The target is an FBA_2 domain-containing protein from Caenorhabditis tropicalis.

Target sequence: MYMWTSNGFPIDELKYVLEKVEISKSFTLCLEKNDDFESGFVRFSMDELTIYQAFWITNETFLAMDCARIKMEGNKNLPIRDFVSQWLSSRNNRFEWLKMSRNWEQLDWNDGFEPMKWNPAIRGRNFQISPIHRVDCEKGIDFLREDGLLATVVQRYDLILFVVWHKRFQPEADNLDLDFW

Starting binder: MTLEEKIDLYDEADEAIQRNEDSSFELYPLFHQFEEYADKGEKMTDEEVKQLVADLKEAIAKQ

Backbone model:
């Protein structure tokens, strides 16, 4: 399902659609930018969520997203550290990757996290998002979840990606010795 | 379109969106249609693809 609006901000209509229409697979949304708009909490639960002009996504809405694949463009500076920390503390096996806009401010991953540099013995260099889009994770920062699931944050000047190395993305790497970390 | 052409146009559109915080509202539907075609295998005729590519490139250039 997709939703484009060029006139007014239909937050009540959006909430109605999300509550009454069972969107389980894919939802794409583009609302016309409105600098004065403040949205309340919205609950997204689907396999794939794409939001263009994501200026209205609040911190609470972001942290509550229950999706496998999340893509946002034009979002505000959202709390990626809390999102990663929340995933690390969870048993969420649904989440696969997040791609969103990020300002150029440097994030400190040494405070409250156990960051690791890329180890080629543990994972490949590239994460394949789709047939036409892969992410070079060479300079990514790795995090190991308590149950052994590996994830990587890649930050560039204008975007941030958070990707999870599920066995289906890298079958060869799932046999690596996790004690090496 | 070849795989290489799809990758190149995807990267061009993606960079244009990231570079310009106030990207044209018309750009996003065109980019979405292109993703459905190039990435998810939505079927389009050769003429429909030519028109989509032309429209997408024009929208990128207007940024």
């Amino acid at each position: 399902m997709y939703m484009w609006t060029s006139n007014g901000f239909p937050i009540d209509e959006l909430k109605y659609v999300l509550e009454k229409v069972e969107i389980s697979k894919s939802f794409t949304l583009c609302l016309e930018k409105n600098d004065d708009f403040e949205s309340g909490f919205v609950r997204f639960s689907m396999d794939e969520l794409t939001i263009y002009q994501a200026f209205w996504i609040t911190n609470e809405t972001f942290l509550a997203m229950d999706c496998a694949r999340i893509k946002m463009e034009g979002n505000k500076n959202l709390p990626i550290r809390d999102f990663v920390s929340q995933w690390l503390s969870s048993r969420n096996n649904r989440f696969e990757w997040l791609k969103m806009s990020r300002n150029w401010e440097q994030l400190d991953w040494n405070d409250g996290f156990e960051p690791m540099k890329w180890n080629p013995a543990i994972r490949g260099r590239n994460f394949q998002i789709s047939p036409i889009h892969r992410v070079d994770c060479e300079k990514g920062i790795d995090f190991l979840r308590e149950d052994g699931l590996l994830a990587t944050v890649v930050q560039r000047y204008d975007l941030i990606l958070f990707v999870v190395w599920h066995k289906r993305f890298q079958p060869e790497a799932d046999n690596l010795d996790l004690d090496f970390w | 379109m070849t795989l290489e052409e799809k990758i190149d146009l995807y990267d061009e559109a993606d960079e244009a969106i990231q570079r310009n915080e106030d990207s044209s509202f018309e750009l996003y539907p065109l980019f979405h249609q292109f993703e459905e075609y190039a990435d998810k295998g939505e079927k389009m005729t050769d003429e429909e693809v030519k028109q989509l590519v032309a429209d997408l490139k024009e929208a990128i250039a207007k940024q």

Every structure and binding outcome here is a computed prediction, not a measurement.

## Mutant 1: Y28R

Y28, on the binder's second helix, rests against the target's C30, Y52 and Q53. Computationally, the binder carrying Y28R compares unfavorably with the running best, which at this point is the starting design. No reliable placement emerges on the target. A flexible, charged arginine is probably a poor substitute for a flat ring here.

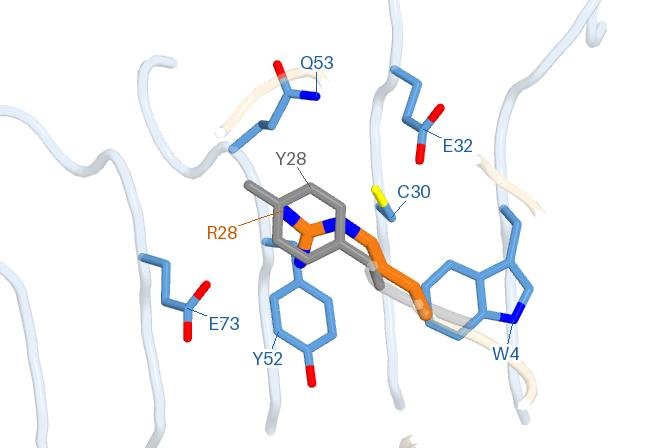
Y28R near target W4, C30, E32, Y52, Q53 and E73, with the old side chain gray, the new one orange and target residues blue. Dashes in these pictures mark polar contacts in a single prediction; some don't hold up in repeat predictions, and the text doesn't count them.

## Mutant 2: A38Y

Farther along helix 2, A38 just grazes the target's I132. The A38Y variant is predicted to bind far less strongly than the running best. Its position on the target becomes uncertain, possibly because tyrosine needs much more room than this spot offers.

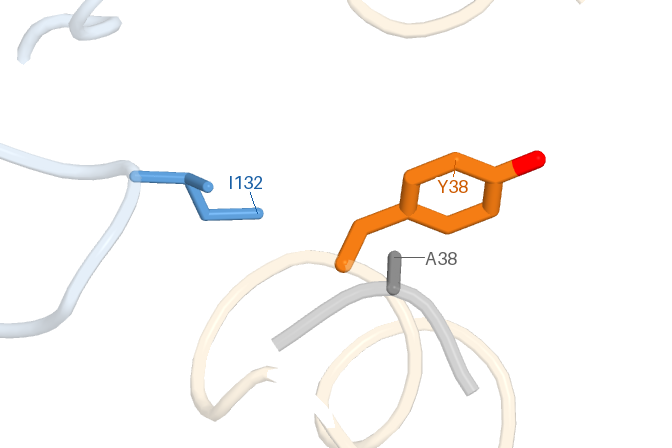
A38Y beside target I132.

## Mutant 3: D39F

The binder's D39 hydrogen-bonds to target S130 and leans on I132. With D39F, predicted binding suffers, and the complex cannot be modelled with confidence. Phenylalanine might seem a good partner for isoleucine, but losing the charged, hydrogen-bonding group likely costs more than the ring offers.

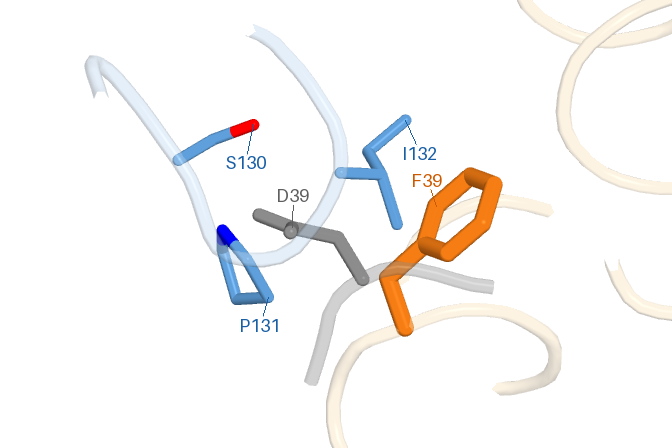
D39F with target S130, P131 and I132.

## Mutant 4: D14N/A38V

On helix 1, D14 forms a salt bridge with target K99 while sitting near the like-charged E73. The binder's A38 lightly brushes target I132. After D14N/A38V, the binder is expected to bind more loosely.

V38 now sits against I132, but N14 finds no lasting partner. Elsewhere, binder H32 hydrogen-bonds to target T28, D39 settles against target S130, and Q18 loses target L159. The missing salt bridge may outweigh the gains, though the two edits cannot be separated.

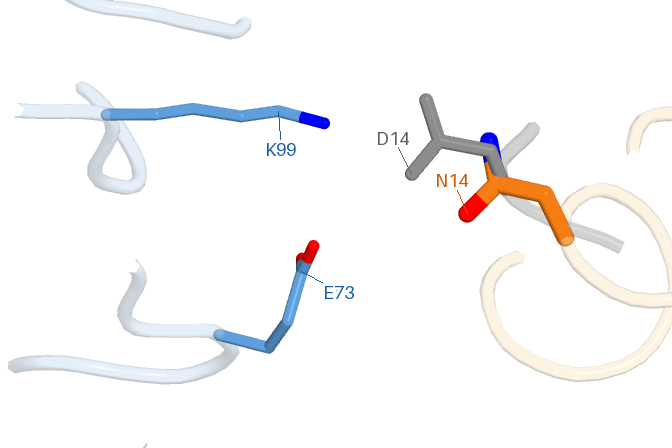
D14N with target E73 and K99.

## Mutant 5: D14G/E35D

D14 pairs with target K99, while E35 on helix 2 hydrogen-bonds to target Y52 and forms a salt bridge with K71. D14G/E35D sends predicted binding sharply down against the running best, leaving no trustworthy arrangement of the complex. Glycine removes a charge and tends to loosen helices, and aspartate has less reach than glutamate. Either could be responsible.

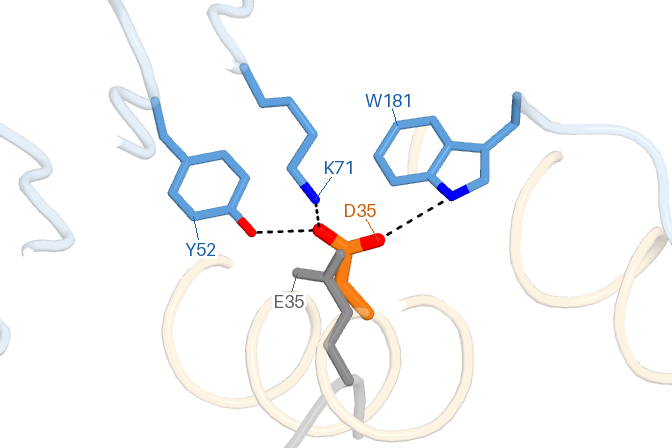
E35D with target Y52, K71 and W181.

## Mutant 6: Q18N

Q18, late in helix 1, lies against the target's D158 and L159. Computationally, the binder carrying Q18N compares favorably with the running best and takes its place. The shorter amide keeps D158 and gives up L159, so the contacts do not explain the gain.

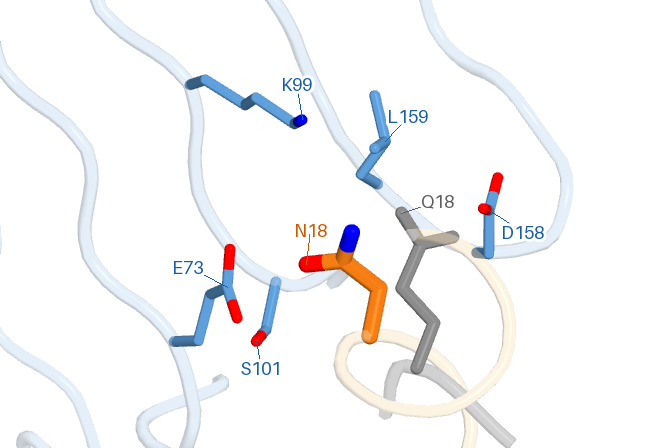
Q18N with target E73, K99, S101, D158 and L159.

## Mutant 7: K40I

K40, on helix 2, makes a salt bridge with target E48. The K40I variant binds less strongly than the running best in the prediction. I40 has no consistent partner, and although the binder's D22 regains a salt bridge with target K33, that apparently does not replace the lost charge pair.

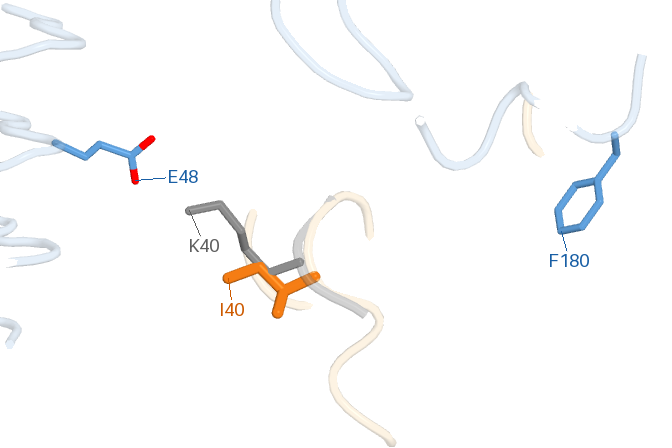
K40I with target E48 and F180.

## Mutant 8: P29D

P29, on helix 2, sits against the target's W4. With P29D, modelled binding suffers. D29 still meets W4, and binder K6 picks up target I132. Proline's nonpolar ring probably suits the face of a tryptophan better than a carboxylate does.

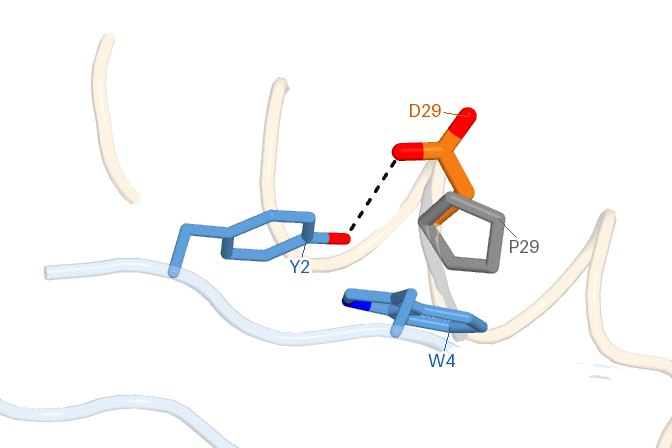
P29D with target Y2 and W4.

## Mutant 9: E35I

This edit changes E35 alone, the binder's link to target Y52 and K71. After E35I, the binder is predicted to hold more loosely. Isoleucine only skims both residues and can form neither the hydrogen bond nor the salt bridge, which suggests that the acidic group matters.

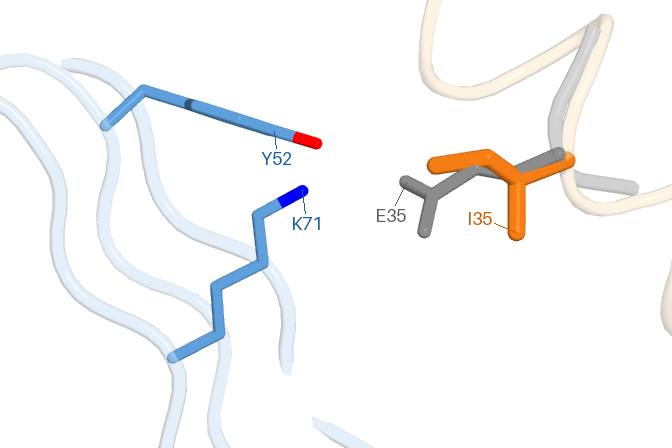
E35I with target Y52 and K71.

## Mutant 10: E21D

E21, in the loop between the first two helices, makes only glancing contact with target K76. E21D leaves predicted binding about level with the running best, and the edit is not kept. D21 does form a salt bridge with K76, but a charge pair on a loop may gain little over contact with water.

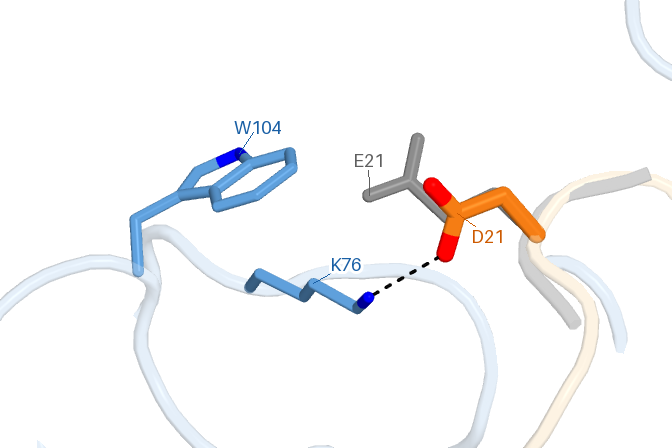
E21D with target K76 and W104.

## Mutant 11: N18Y/R19K

N18 touches target D158, and its neighbor R19 has no regular partner. Computationally, the binder carrying N18Y/R19K compares favorably with the running best, and both edits carry forward.

Y18 lies against the target's M72, E73, K99, M100, S101, Y157 and L159, and hydrogen-bonds to the M72 backbone. K19 meets target Y157, while binder F25 loses target T5. A large ring with a polar tip seems well suited to this mixed surface, but K19 may share the credit.

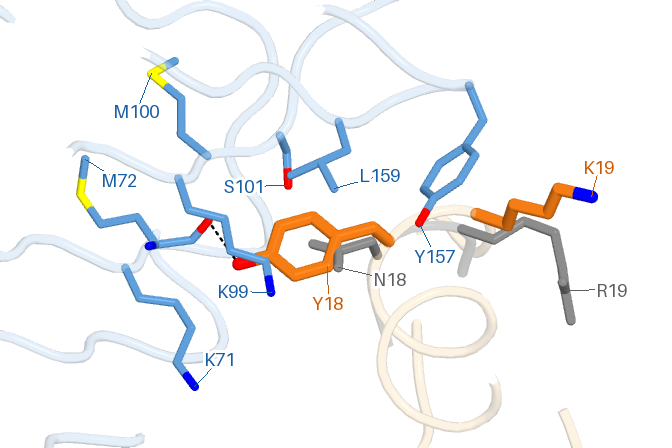
N18Y/R19K with target K71, M72, K99, M100, S101, Y157 and L159.

## Mutant 12: F31Y

In the running best, F31 on helix 2 only brushes target Y52 and K71. The F31Y variant is predicted to bind more strongly and becomes the running best.

Y31 rests more fully against Y52. Helix 1 also engages further: E4 forms a salt bridge with target R134, I7 leans on that arginine, and D11 pairs with target R156. The binder's D39 lets go of target I132. The added hydroxyl may help by shifting how the whole binder sits.

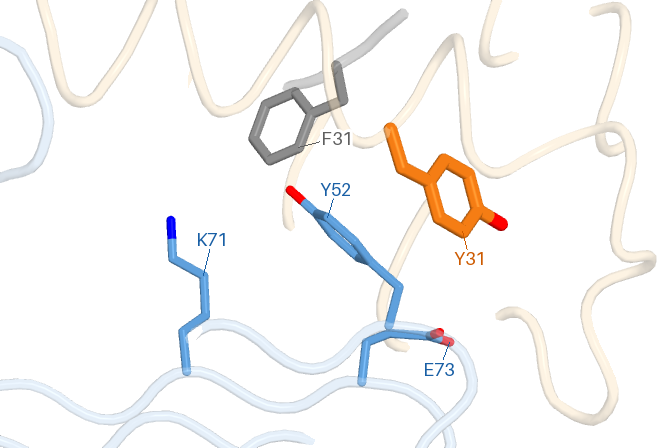
F31Y with target Y52, K71 and E73.

## Mutant 13: K6M

K6, early in helix 1, lies along target I132. With K6M, predicted binding suffers badly. Methionine hardly reaches I132, binder D39 returns to it, and E4, I7 and D11 lose their contacts with target R134 and R156. Lysine may help seat this end of the helix, though the contacts leave the size of the drop unexplained.

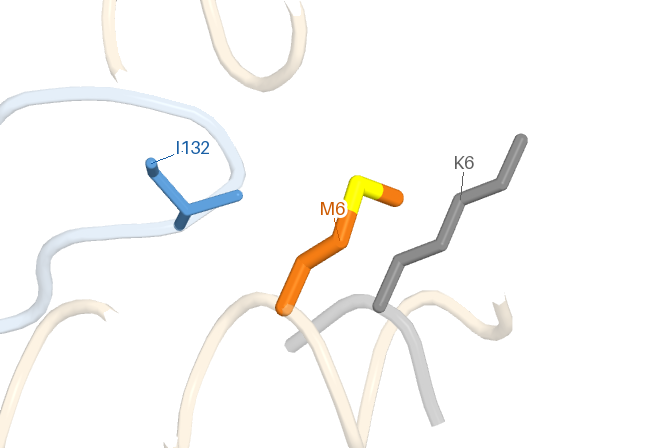
K6M beside target I132, with the old binder laid onto the new pose.

## Mutant 14: Y18F/F25W

Y18 hydrogen-bonds to the target's M72 backbone, and F25 on helix 2 covers target W4, T5, S6, C30, L31 and E32. After Y18F/F25W, the binder is expected to bind more loosely.

F18 loses the hydrogen bond and its contacts with S101 and Y157, while touching K71. W25 leaves W4, T5 and S6 and reaches Q53. The binder's Y31 gains a hydrogen bond to target K71 and D39 meets target I132, but E4, K6 and I7 lose contacts. Either the missing hydroxyl or the larger ring could account for the result.

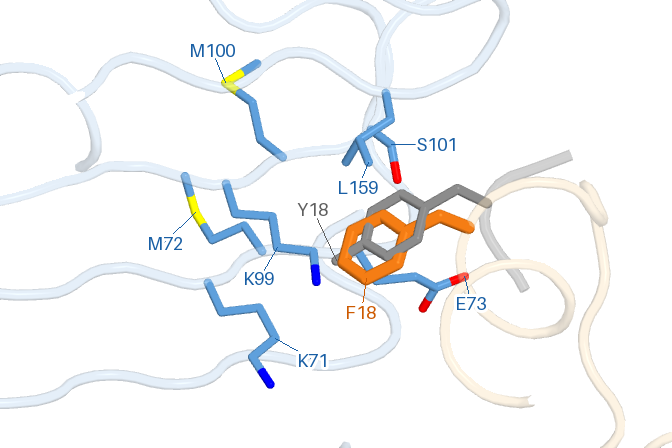
Y18F with target K71, M72, E73, K99, M100, S101 and L159.

## Mutant 15: Y10F

Y10, on helix 1, lies against target I132 and H133 and hydrogen-bonds to K99 and H133. Y10F brings predicted binding down against the running best. The ring stays against I132 and H133, but the hydrogen bonds go. Binder E4, K6 and I7 also lose contacts as D39 regains I132. The hydroxyl probably helps anchor helix 1.

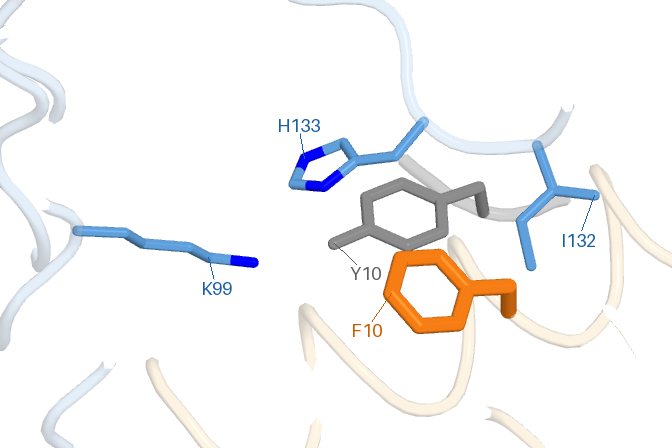
Y10F with target K99, I132 and H133.

## Mutant 16: D39N/E42I

D39 now forms a salt bridge with target K71, while E42, in the loop after helix 2, has no stable partner. Computationally, the binder carrying D39N/E42I compares unfavorably with the running best. N39 trades the salt bridge for a hydrogen bond to target H133, and I42 stays unengaged. Lost charge at 39 would fit the D39F result too, but E42I may contribute.

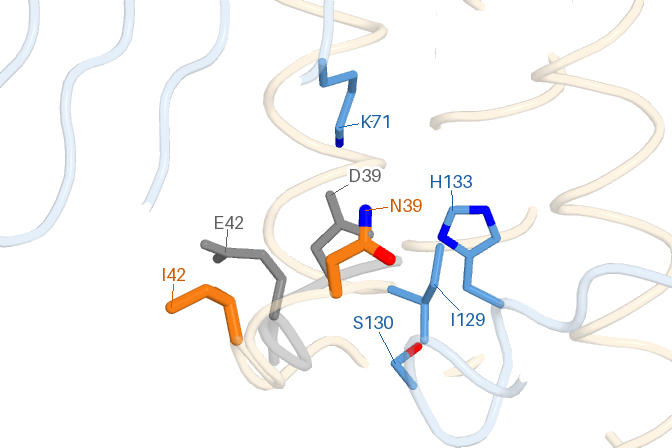
D39N/E42I with target K71, I129, S130 and H133.

## Mutant 17: P29D

P29 still rests on target W4, and P29D is now made in the current running best. The variant is predicted to bind less strongly. D29 keeps W4 and binder D39 regains target I132, but E4, I7 and D11 part from target R134 and R156. Aspartate seems a poor match in both backgrounds.

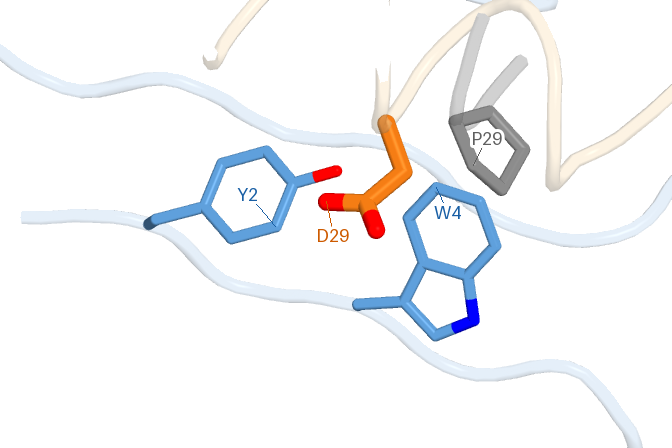
P29D with target Y2 and W4.

## Mutant 18: P29K

Here the proline against target W4 gives way to a positive side chain. With P29K, modelled binding suffers. K29 touches W4, and the other contacts shift just as in the preceding mutant. Since both charges fare worse, proline's compact ring or its effect on the backbone is probably what counts.

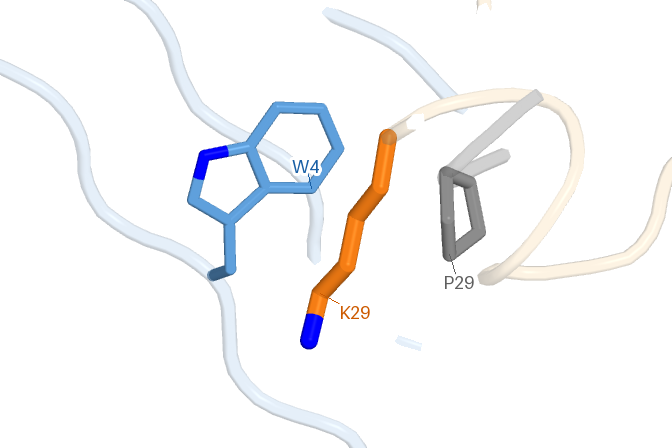
P29K beside target W4.

## What this target wants

The best design overall is mutant 12, which carries Q18Y/R19K/F31Y and is predicted to bind far better than the start.

Final binder: MTLEEKIDLYDEADEAIYKNEDSSFELYPLYHQFEEYADKGEKMTDEEVKQLVADLKEAIAKQ

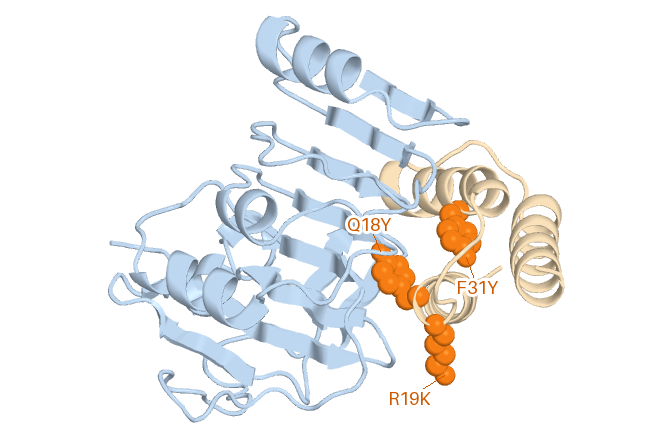
The final complex, with the target pale blue, the binder pale orange and side chains that differ from the start as orange spheres.

The predictions favor aromatic side chains on both contacting helices. On helix 1, they favor tyrosine at 10, hydrogen-bonding to target K99 and H133, and at 18, reaching the target's M72 backbone, with K19 alongside. On helix 2, F25 and Y28 cover the target surface around W4 and C30, P29 rests on W4, and Y31 meets Y52.

Matched charges accompany these rings. The modelled interface pairs binder D14, E35 and D39 with the target's K99 and K71, E4 and D11 with its R134 and R156, and K40 with its E48. Lysine is also favored at binder position 6, against target I132.

The predictions argue against stripping those tyrosine hydroxyls, putting bulk at 38 or a charge at 28 or 29, and swapping K6, E35, D39 or K40 for hydrophobic residues. The evidence at 14, 19 and 25, and for the hydroxyl at 18, is less certain because it comes from paired edits.